Scientist: How does a small protein hold a surface made of greasy helix faces, a strand edge with backbone groups to pair, and scattered charges? The target is a uracil-DNA glycosylase family protein from Eubacteriales.

Target sequence: MKLHFFLPYLMDEIQLIAPKMIVTLGNVPLKAVSGDNSMNIGDVHGKPYTLTDGRILFPLYHPAAIIYNRALTQVYQEDLVTLKDFFGTL

Starting minibinder, our first template: QNLLRIYITKDHNVNIPPEIEEGEEEGQIVILIDEVTEESIRAAVKVMAKHVLKEVQEESGDISEEEEEENEKMISKLLNELLSVFKDVQ

In silico complex, binder last:
């Protein structure tokens, strides 16, 4: 129930602010921003996605996940390289 | 679900909308990127690291002050690396 309440508010904020990019950390905000509950951070991290309204979403692992699994440190750092290269093309 | 939303705008302000406070989802972060500065990066990292650290502590149970300090340093480093991606790309 709380998720449905916040989704309209979040989407209105995104439209008003018109950010160049939206970065989500972890699964919950990934699903909220994309509107696609089939997306999982393990499958989509480190890749840009164009949302239906044209906004760019770039999902990353949550830093807490890295604390719990330090092997993800290198993954996160490689994703940041990808993010930097992609953001430079915008 | 309570998402922490961080707006980083051309005015070099870090705006945090009025939050629905307290809750298990305090560490769930969405970042709306426009332009960054050294000042806005430092301010955003401070706010985000606090929220991520709370989540880690709640999930891990009791941890020592030394472990908490180490986690805070790692979290701050990861977040600073992320936001620094957007510096000097304009």
């Amino acid at each position: 129930m709380k998720l449905h309440f916040f989704l309209p508010y979040l989407m209105d904020e995104i439209q008003l602010i018109a950010p160049k990019m939206i970065v989500t950390l972890g699964n919950v905000p990934l699903k909220a921003v994309s509107g696609d509950n089939s997306m999982n951070i393990g499958d989509v991290h480190g890749k840009p996605y164009t949302l239906t309204d044209g906004r760019i979403l770039f999902p990353l692992y949550h830093p807490a996940a890295i604390i719990y699994n330090r092997a993800l440190t290198q993954v996160y750092q490689e994703d940041l390289v990808t993010l930097k290269d992609f953001f430079g093309t915008l | 679900q309570n998402l922490l939303r961080i707006y980083i705008t051309k005015d070099h302000n870090v705006n945090i909308p009025p939050e629905i406070e307290e809750g298990e989802e305090e560490g769930q972060i969405v970042i709306l990127i426009d332009e960054v500065t050294e000042e806005s990066i430092r301010a955003a990292v401070k706010v985000m690291a606090k929220h991520v650290l709370k989540e880690v502590q709640e999930e891990s149970g009791d941890i020592s002050e030394e472990e908490e300090e180490e986690n805070e340093k790692m979290i701050s480093k990861l977040l600073n690396e992320l936001l620094s991606v957007f510096k000097d790309v304009q």

Colleague: The binder lays its fourth strand along target K20 to L25 and rests two helices on the neighbouring surface. Every structure and outcome here is a computer prediction, not a measurement.

Scientist: The first trial combines L3->N, M74->R and L82->Q. These binder residues touch target P29, I67/T73 and V23/L60/L80, respectively.

Colleague: Predicted affinity is far lower, and no reliable pose emerges. Three greasy contacts turn polar together, which probably costs too much.

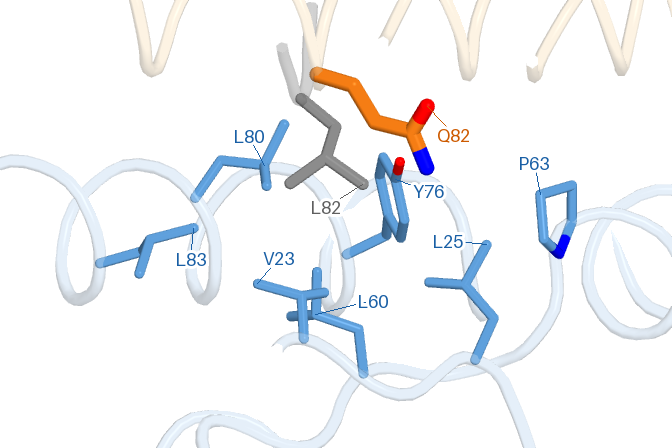
L82->Q, overlaid on the earlier pose near target V23, L60 and L80, with the old side chain gray, the new orange and target residues blue. Here and below, any dashes link polar atoms that lie close in one sampled model; some don't hold up in repeat predictions, and the text doesn't count them.

Scientist: What about Y7->K, I33->E and L82->F? Y7 hydrogen-bonds to target E13, and I33 pairs with target K20 and M21.

Colleague: Predicted affinity is about the same. The pose shifts and both interactions go, but F82 adds target L25 and L83, perhaps compensating.

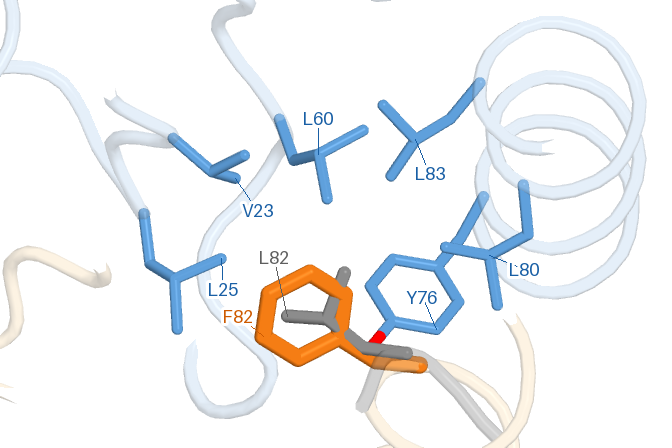
L82->F among target V23, L25, L60, L80 and L83.

Scientist: And L3->M, I20->L and L78->K? I20 has no steady contact, while L78 sits against target P63, I66 and Y76.

Colleague: Much lower predicted affinity. The binder moves, and although M3 reaches more target residues, K78 lands near target R70. Lost packing and charge repulsion are plausible causes.

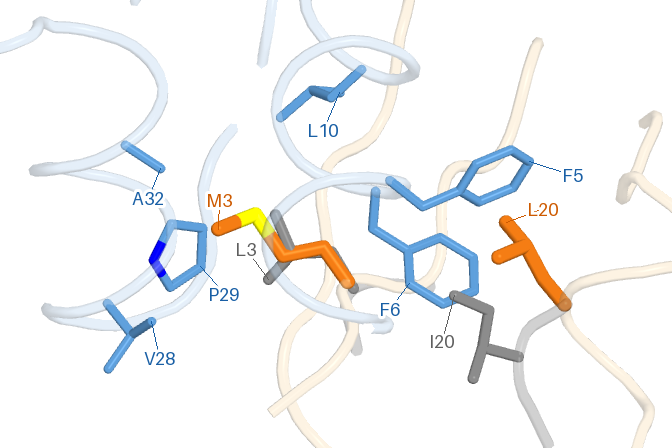
L3->M and I20->L, with target F6, V28, P29 and A32.

Scientist: Try Y7->M with I31->W. I31 pairs its backbone with target V23.

Colleague: Predicted affinity holds roughly level. W31 leaves the interface, but in a shifted pose M7 pairs with target V23 and L25. One strand apparently stands in for another.

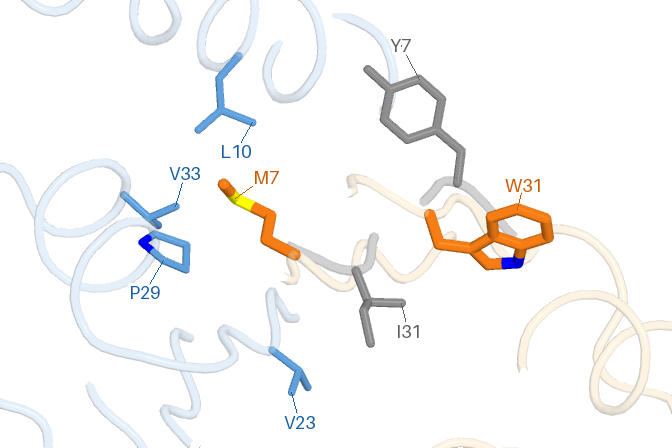
Y7->M and I31->W near target L10 and V23, with the old binder overlaid on the new pose.

Scientist: P17->S, P18->E and V89->A? The prolines have little or no target contact, and V89 touches target F87.

Colleague: There is little change in predicted affinity. The loop residues stay off the target, and alanine still reaches F87.

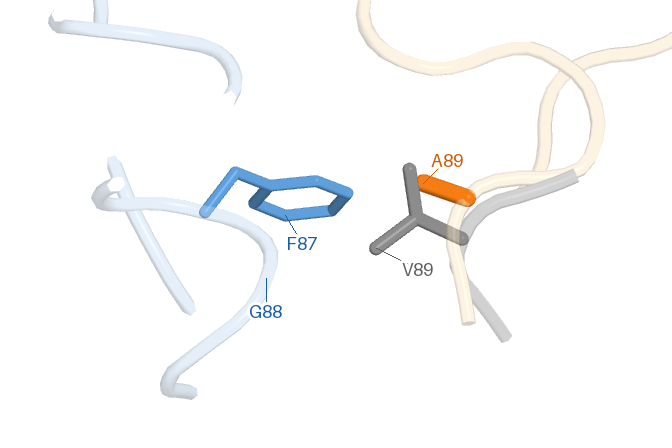
V89->A beside target F87 and G88.

Scientist: I75->P and E81->D? I75 leans on target I67, and E81 grazes target Q77 and L80.

Colleague: Predicted affinity falls steeply. D81 gains a backbone hydrogen bond to Q77, but P75 loses contact and the pose changes. Proline probably disrupts the binder's second helix.

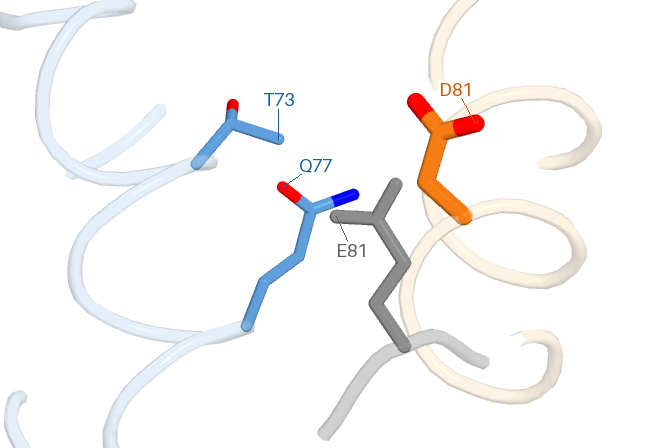
E81->D near target T73 and Q77, with the old binder overlaid on the new pose.

Scientist: Take L3->P, I29->T and L78->G. L3 and L78 make their greasy contacts, and I29 pairs with target L25.

Colleague: Predicted affinity is lower. The binder shifts, P3 and T29 disengage, and G78 keeps only a backbone bond to target Y76. Lost packing and a weakened strand could both contribute.

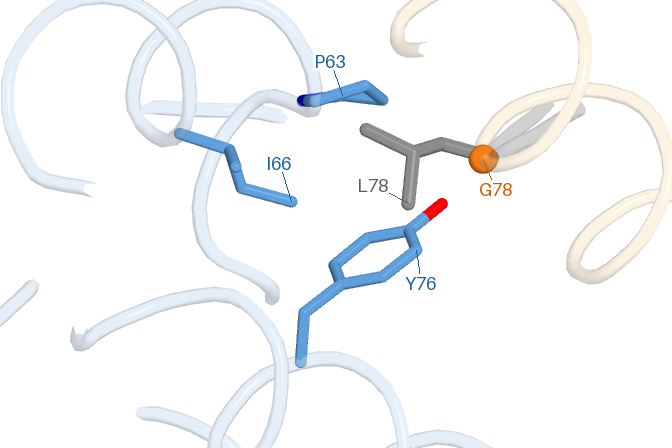
L78->G opposite target P63, I66 and Y76.

Scientist: Q28->G and D34->N? Q28 rests on target V28 and P29, while D34 brushes target K20 and F87.

Colleague: Predicted affinity is higher, so this becomes the template. G28 makes little contact, but N34 hydrogen-bonds to the backbone of target I17 and K20 and lies against P19. An amide can donate hydrogen bonds where aspartate cannot, a likely benefit, though neither substitution appears alone.

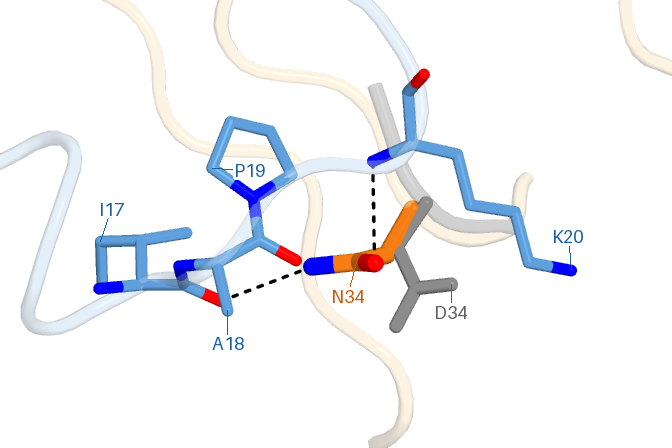
D34->N beside target I17, A18, P19 and K20.

Scientist: On that template, G27->M, V52->H and V89->F? G27 skims target V28 and P29, V52 covers target H62, P63 and A64, and V89 meets F87.

Colleague: This trial gives lower predicted affinity. M27 and F89 gain packing, but H52 loses its contacts and binder E55 loses its bond to target H62. Histidine may fit poorly in valine's space.

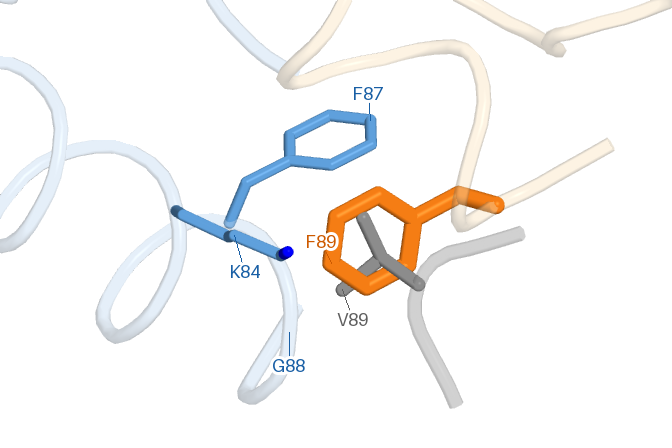
V89->F against target K84, F87 and G88.

Scientist: L32->E, I33->V and V89->A? L32 nestles among target I14, I17, P19 and I22, next to the backbone pairing of I33.

Colleague: Predicted affinity drops. The pose shifts, E32 leaves that patch and V33 no longer pairs, while A89 keeps target F87. Burying a carboxylate there is probably costly.

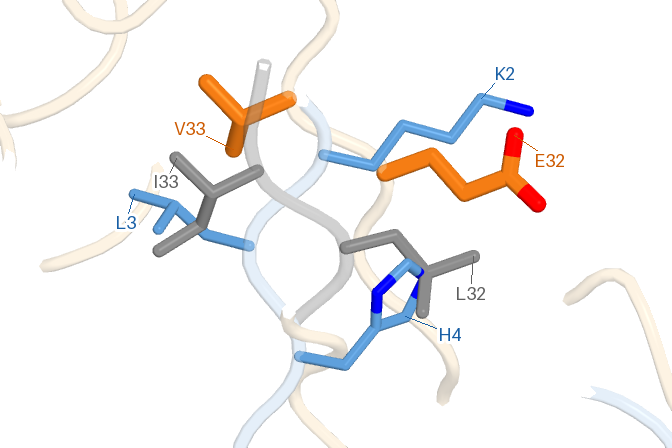
L32->E and I33->V, with target K2, L3 and H4 and the old binder overlaid on the new pose.

Scientist: R5->Q, V52->A and L82->Y? R5 forms a salt bridge with target E13, and the other two occupy their hydrophobic patches.

Colleague: Predicted affinity is far lower. The bridge disappears, A52 scarcely reaches target H62, and Y82 loses target V23 and L25. Phenylalanine was tolerated at 82, so the hydroxyl may be unwelcome, but the other losses could suffice.

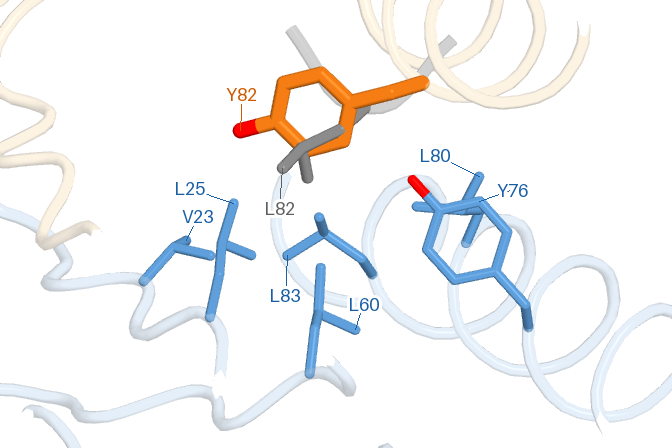
L82->Y among target V23, L25, L60, L80 and L83.

Scientist: L3->F, P17->I and I31->Y? The originals touch target P29, E13 (faintly) and V23.

Colleague: Lower predicted affinity. F3 and I17 gain packing, but Y31 disengages and the binder's first strand takes over the pairing. A similar swap was neutral with W31, so the contacts don't fully explain this.

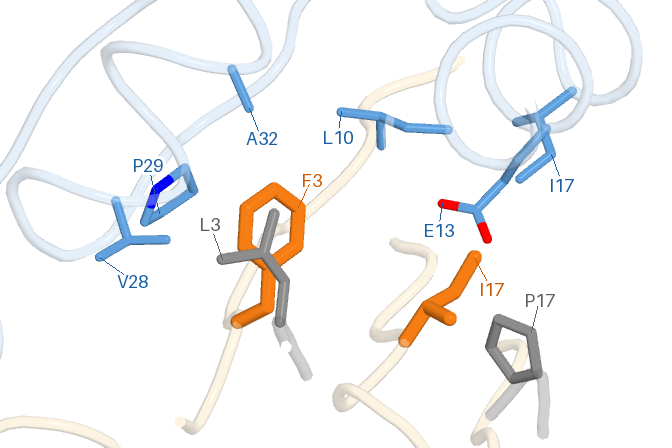
L3->F and P17->I near target L10, E13, V28 and P29.

Scientist: P18->R, E19->D and S60->D? P18 touches target F5, E19 nothing steadily, and S60 grazes target Y68.

Colleague: Predicted affinity is essentially unchanged. R18 loses contact, D19 meets target F6, and D60 hydrogen-bonds to Y68. These peripheral changes may count for little.

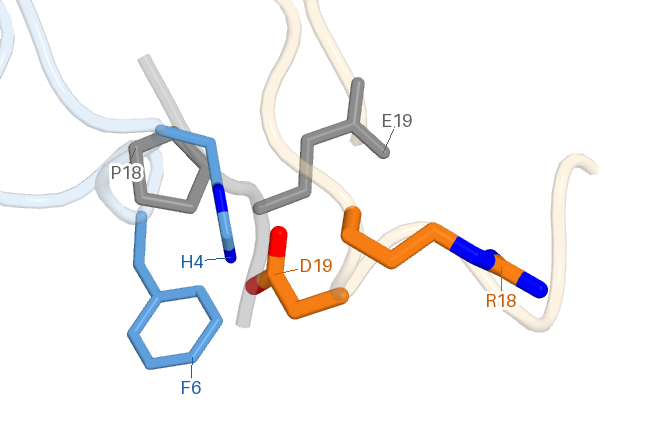
P18->R and E19->D near target H4 and F6, with the old binder overlaid on the new pose.

Scientist: V56->I, F86->L and V89->A? V56 touches target A64 and I67, F86 spans target M21, V23, L83 and F87, and V89 adjoins F87.

Colleague: Predicted affinity rises, and all three enter the template. I56 extends to target Y68, L86 keeps all but V23, and A89 adds target K84. Binder I33 now reaches V23 and F87, so the smaller side chains may allow a closer fit, though no single substitution can take the credit.

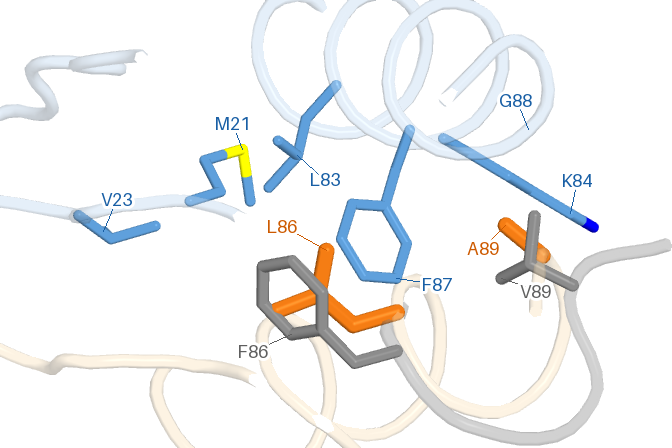
F86->L and V89->A against target M21, L83, K84 and F87.

Scientist: E25->I with L32->E? E25 has no steady partner, and L32 fills the patch around target I14 and I22.

Colleague: Predicted affinity is much lower. I25 only brushes target F6, E32 only brushes target I17, and binder I29 unpairs as the pose shifts. Again the charge seems ill-suited.

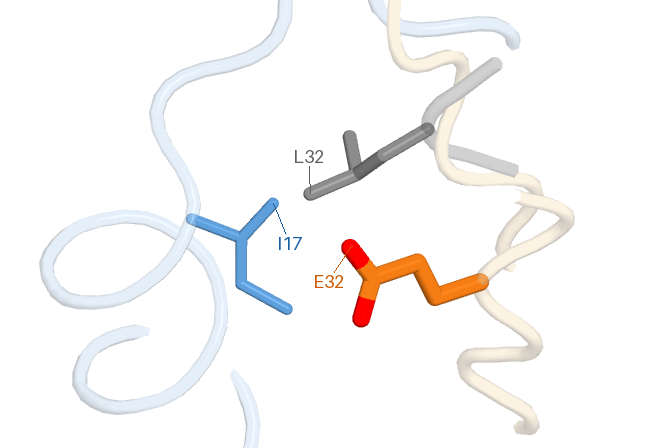
L32->E near target I17, with the old binder overlaid on the new pose.

Scientist: N13->Q, L32->E and L78->M? N13 is off the interface, and both leucines sit in their patches.

Colleague: A large fall in predicted affinity. Q13 stays clear and M78 keeps leucine's contacts, but E32 retains only target P19 and I22, and the salt bridge to target E13 goes. Glutamate is the likeliest cause.

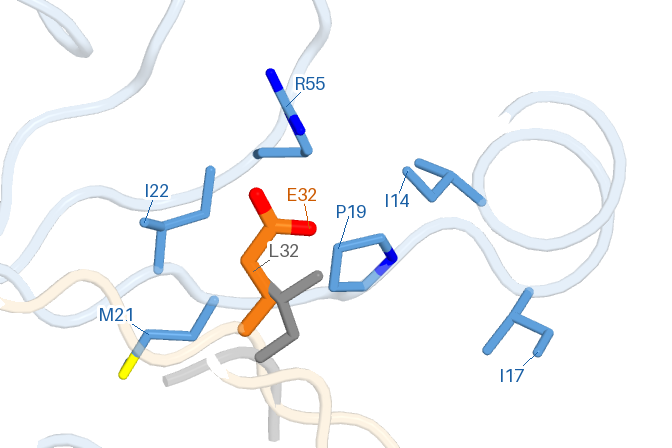
L32->E among target I14, I17, P19 and I22.

Scientist: K77->R and L79->M? K77 skims target Q77, and L79 touches target P63.

Colleague: Predicted affinity stays about level. R77 remains marginal, and M79 keeps P63 while adding target L25. Both substitutions preserve the chemistry, which probably explains it.

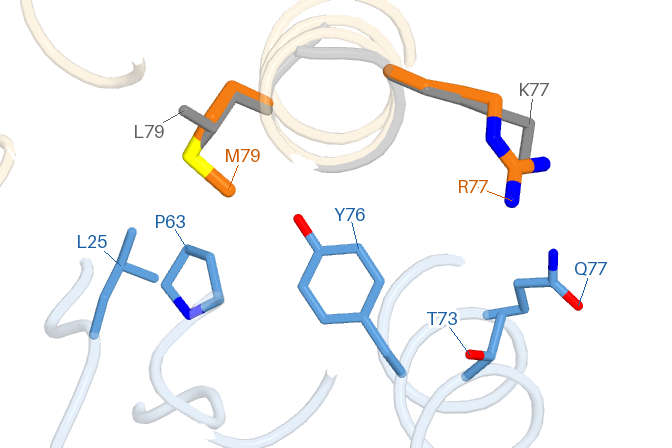
L79->M and K77->R near target L25, P63, T73 and Q77.

Scientist: I31->S and L86->F? I31 pairs with target V23, and L86 touches target M21, L83 and F87.

Colleague: Predicted affinity comes out lower. S31 disengages, the binder's first strand moves onto target L25, and F86 keeps only F87. Like both aromatics tried at 31, serine accompanies a changed pose, suggesting isoleucine helps set the alignment.

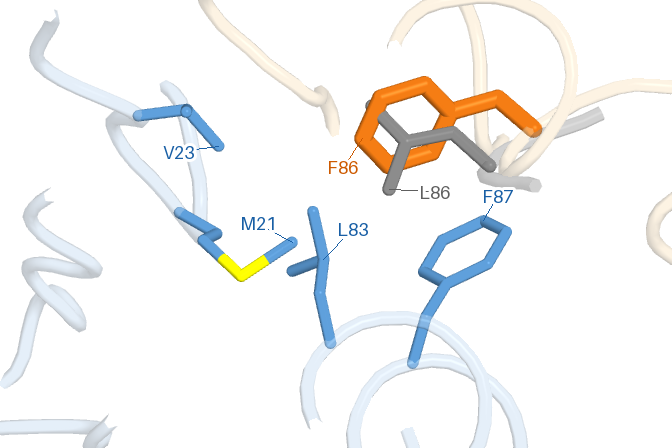
L86->F with target M21, V23, L83 and F87.

Scientist: Y7->L and L32->S? Y7 touches target E13 and I17, beside the patch L32 fills.

Colleague: Predicted affinity is lower. The binder shifts and L7 takes over target I14 and I22, while S32 hardly touches anything. The salt bridge to E13 and the pairing of binder I29 are lost. Even an uncharged polar residue seems a poor replacement at 32.

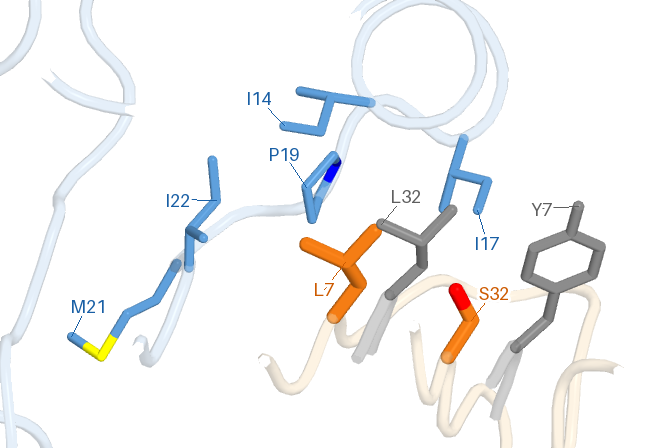
Y7->L and L32->S near target I14, I17 and I22, with the old binder overlaid on the new pose.

Scientist: Which design is best overall?

Colleague: The template carrying Q28->G, D34->N, V56->I, F86->L and V89->A. Its predicted affinity is far higher than the starting design's, and its interface is modelled with confidence.

Final sequence: QNLLRIYITKDHNVNIPPEIEEGEEEGGIVILINEVTEESIRAAVKVMAKHVLKEIQEESGDISEEEEEENEKMISKLLNELLSVLKDAQ

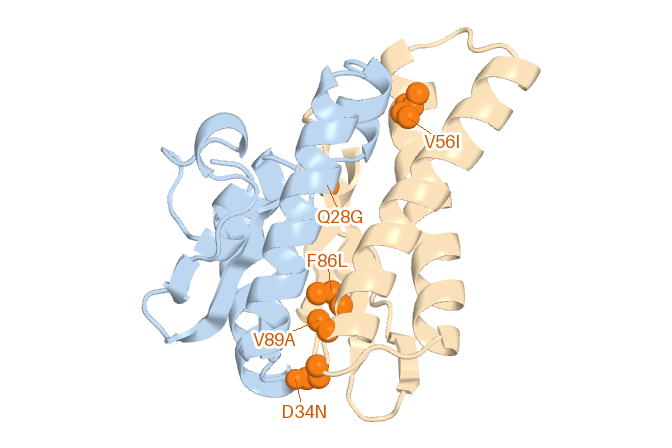
The final complex, with the target pale blue, the binder pale orange and side chains differing from the start as orange spheres.

Scientist: So what does this target want from a binder?

Colleague: The predictions favor a strand paired along target K20 to L25, with isoleucines at binder 29, 31 and 33, leucine at 32, and an amide at 34 to bond with the target backbone. They favor hydrophobic helix faces: binder V52, I56, I75 and L78 around target P63 to Y68, L82 on target L60 and L80, and compact L86 and A89 by target F87. At the rim, binder R5 and Y7 hold target E13, and binder E55 holds target H62. They disfavor charged or polar side chains at binder 32, 78 and 82, and proline within the second helix, although each of these lessons comes from combined substitutions.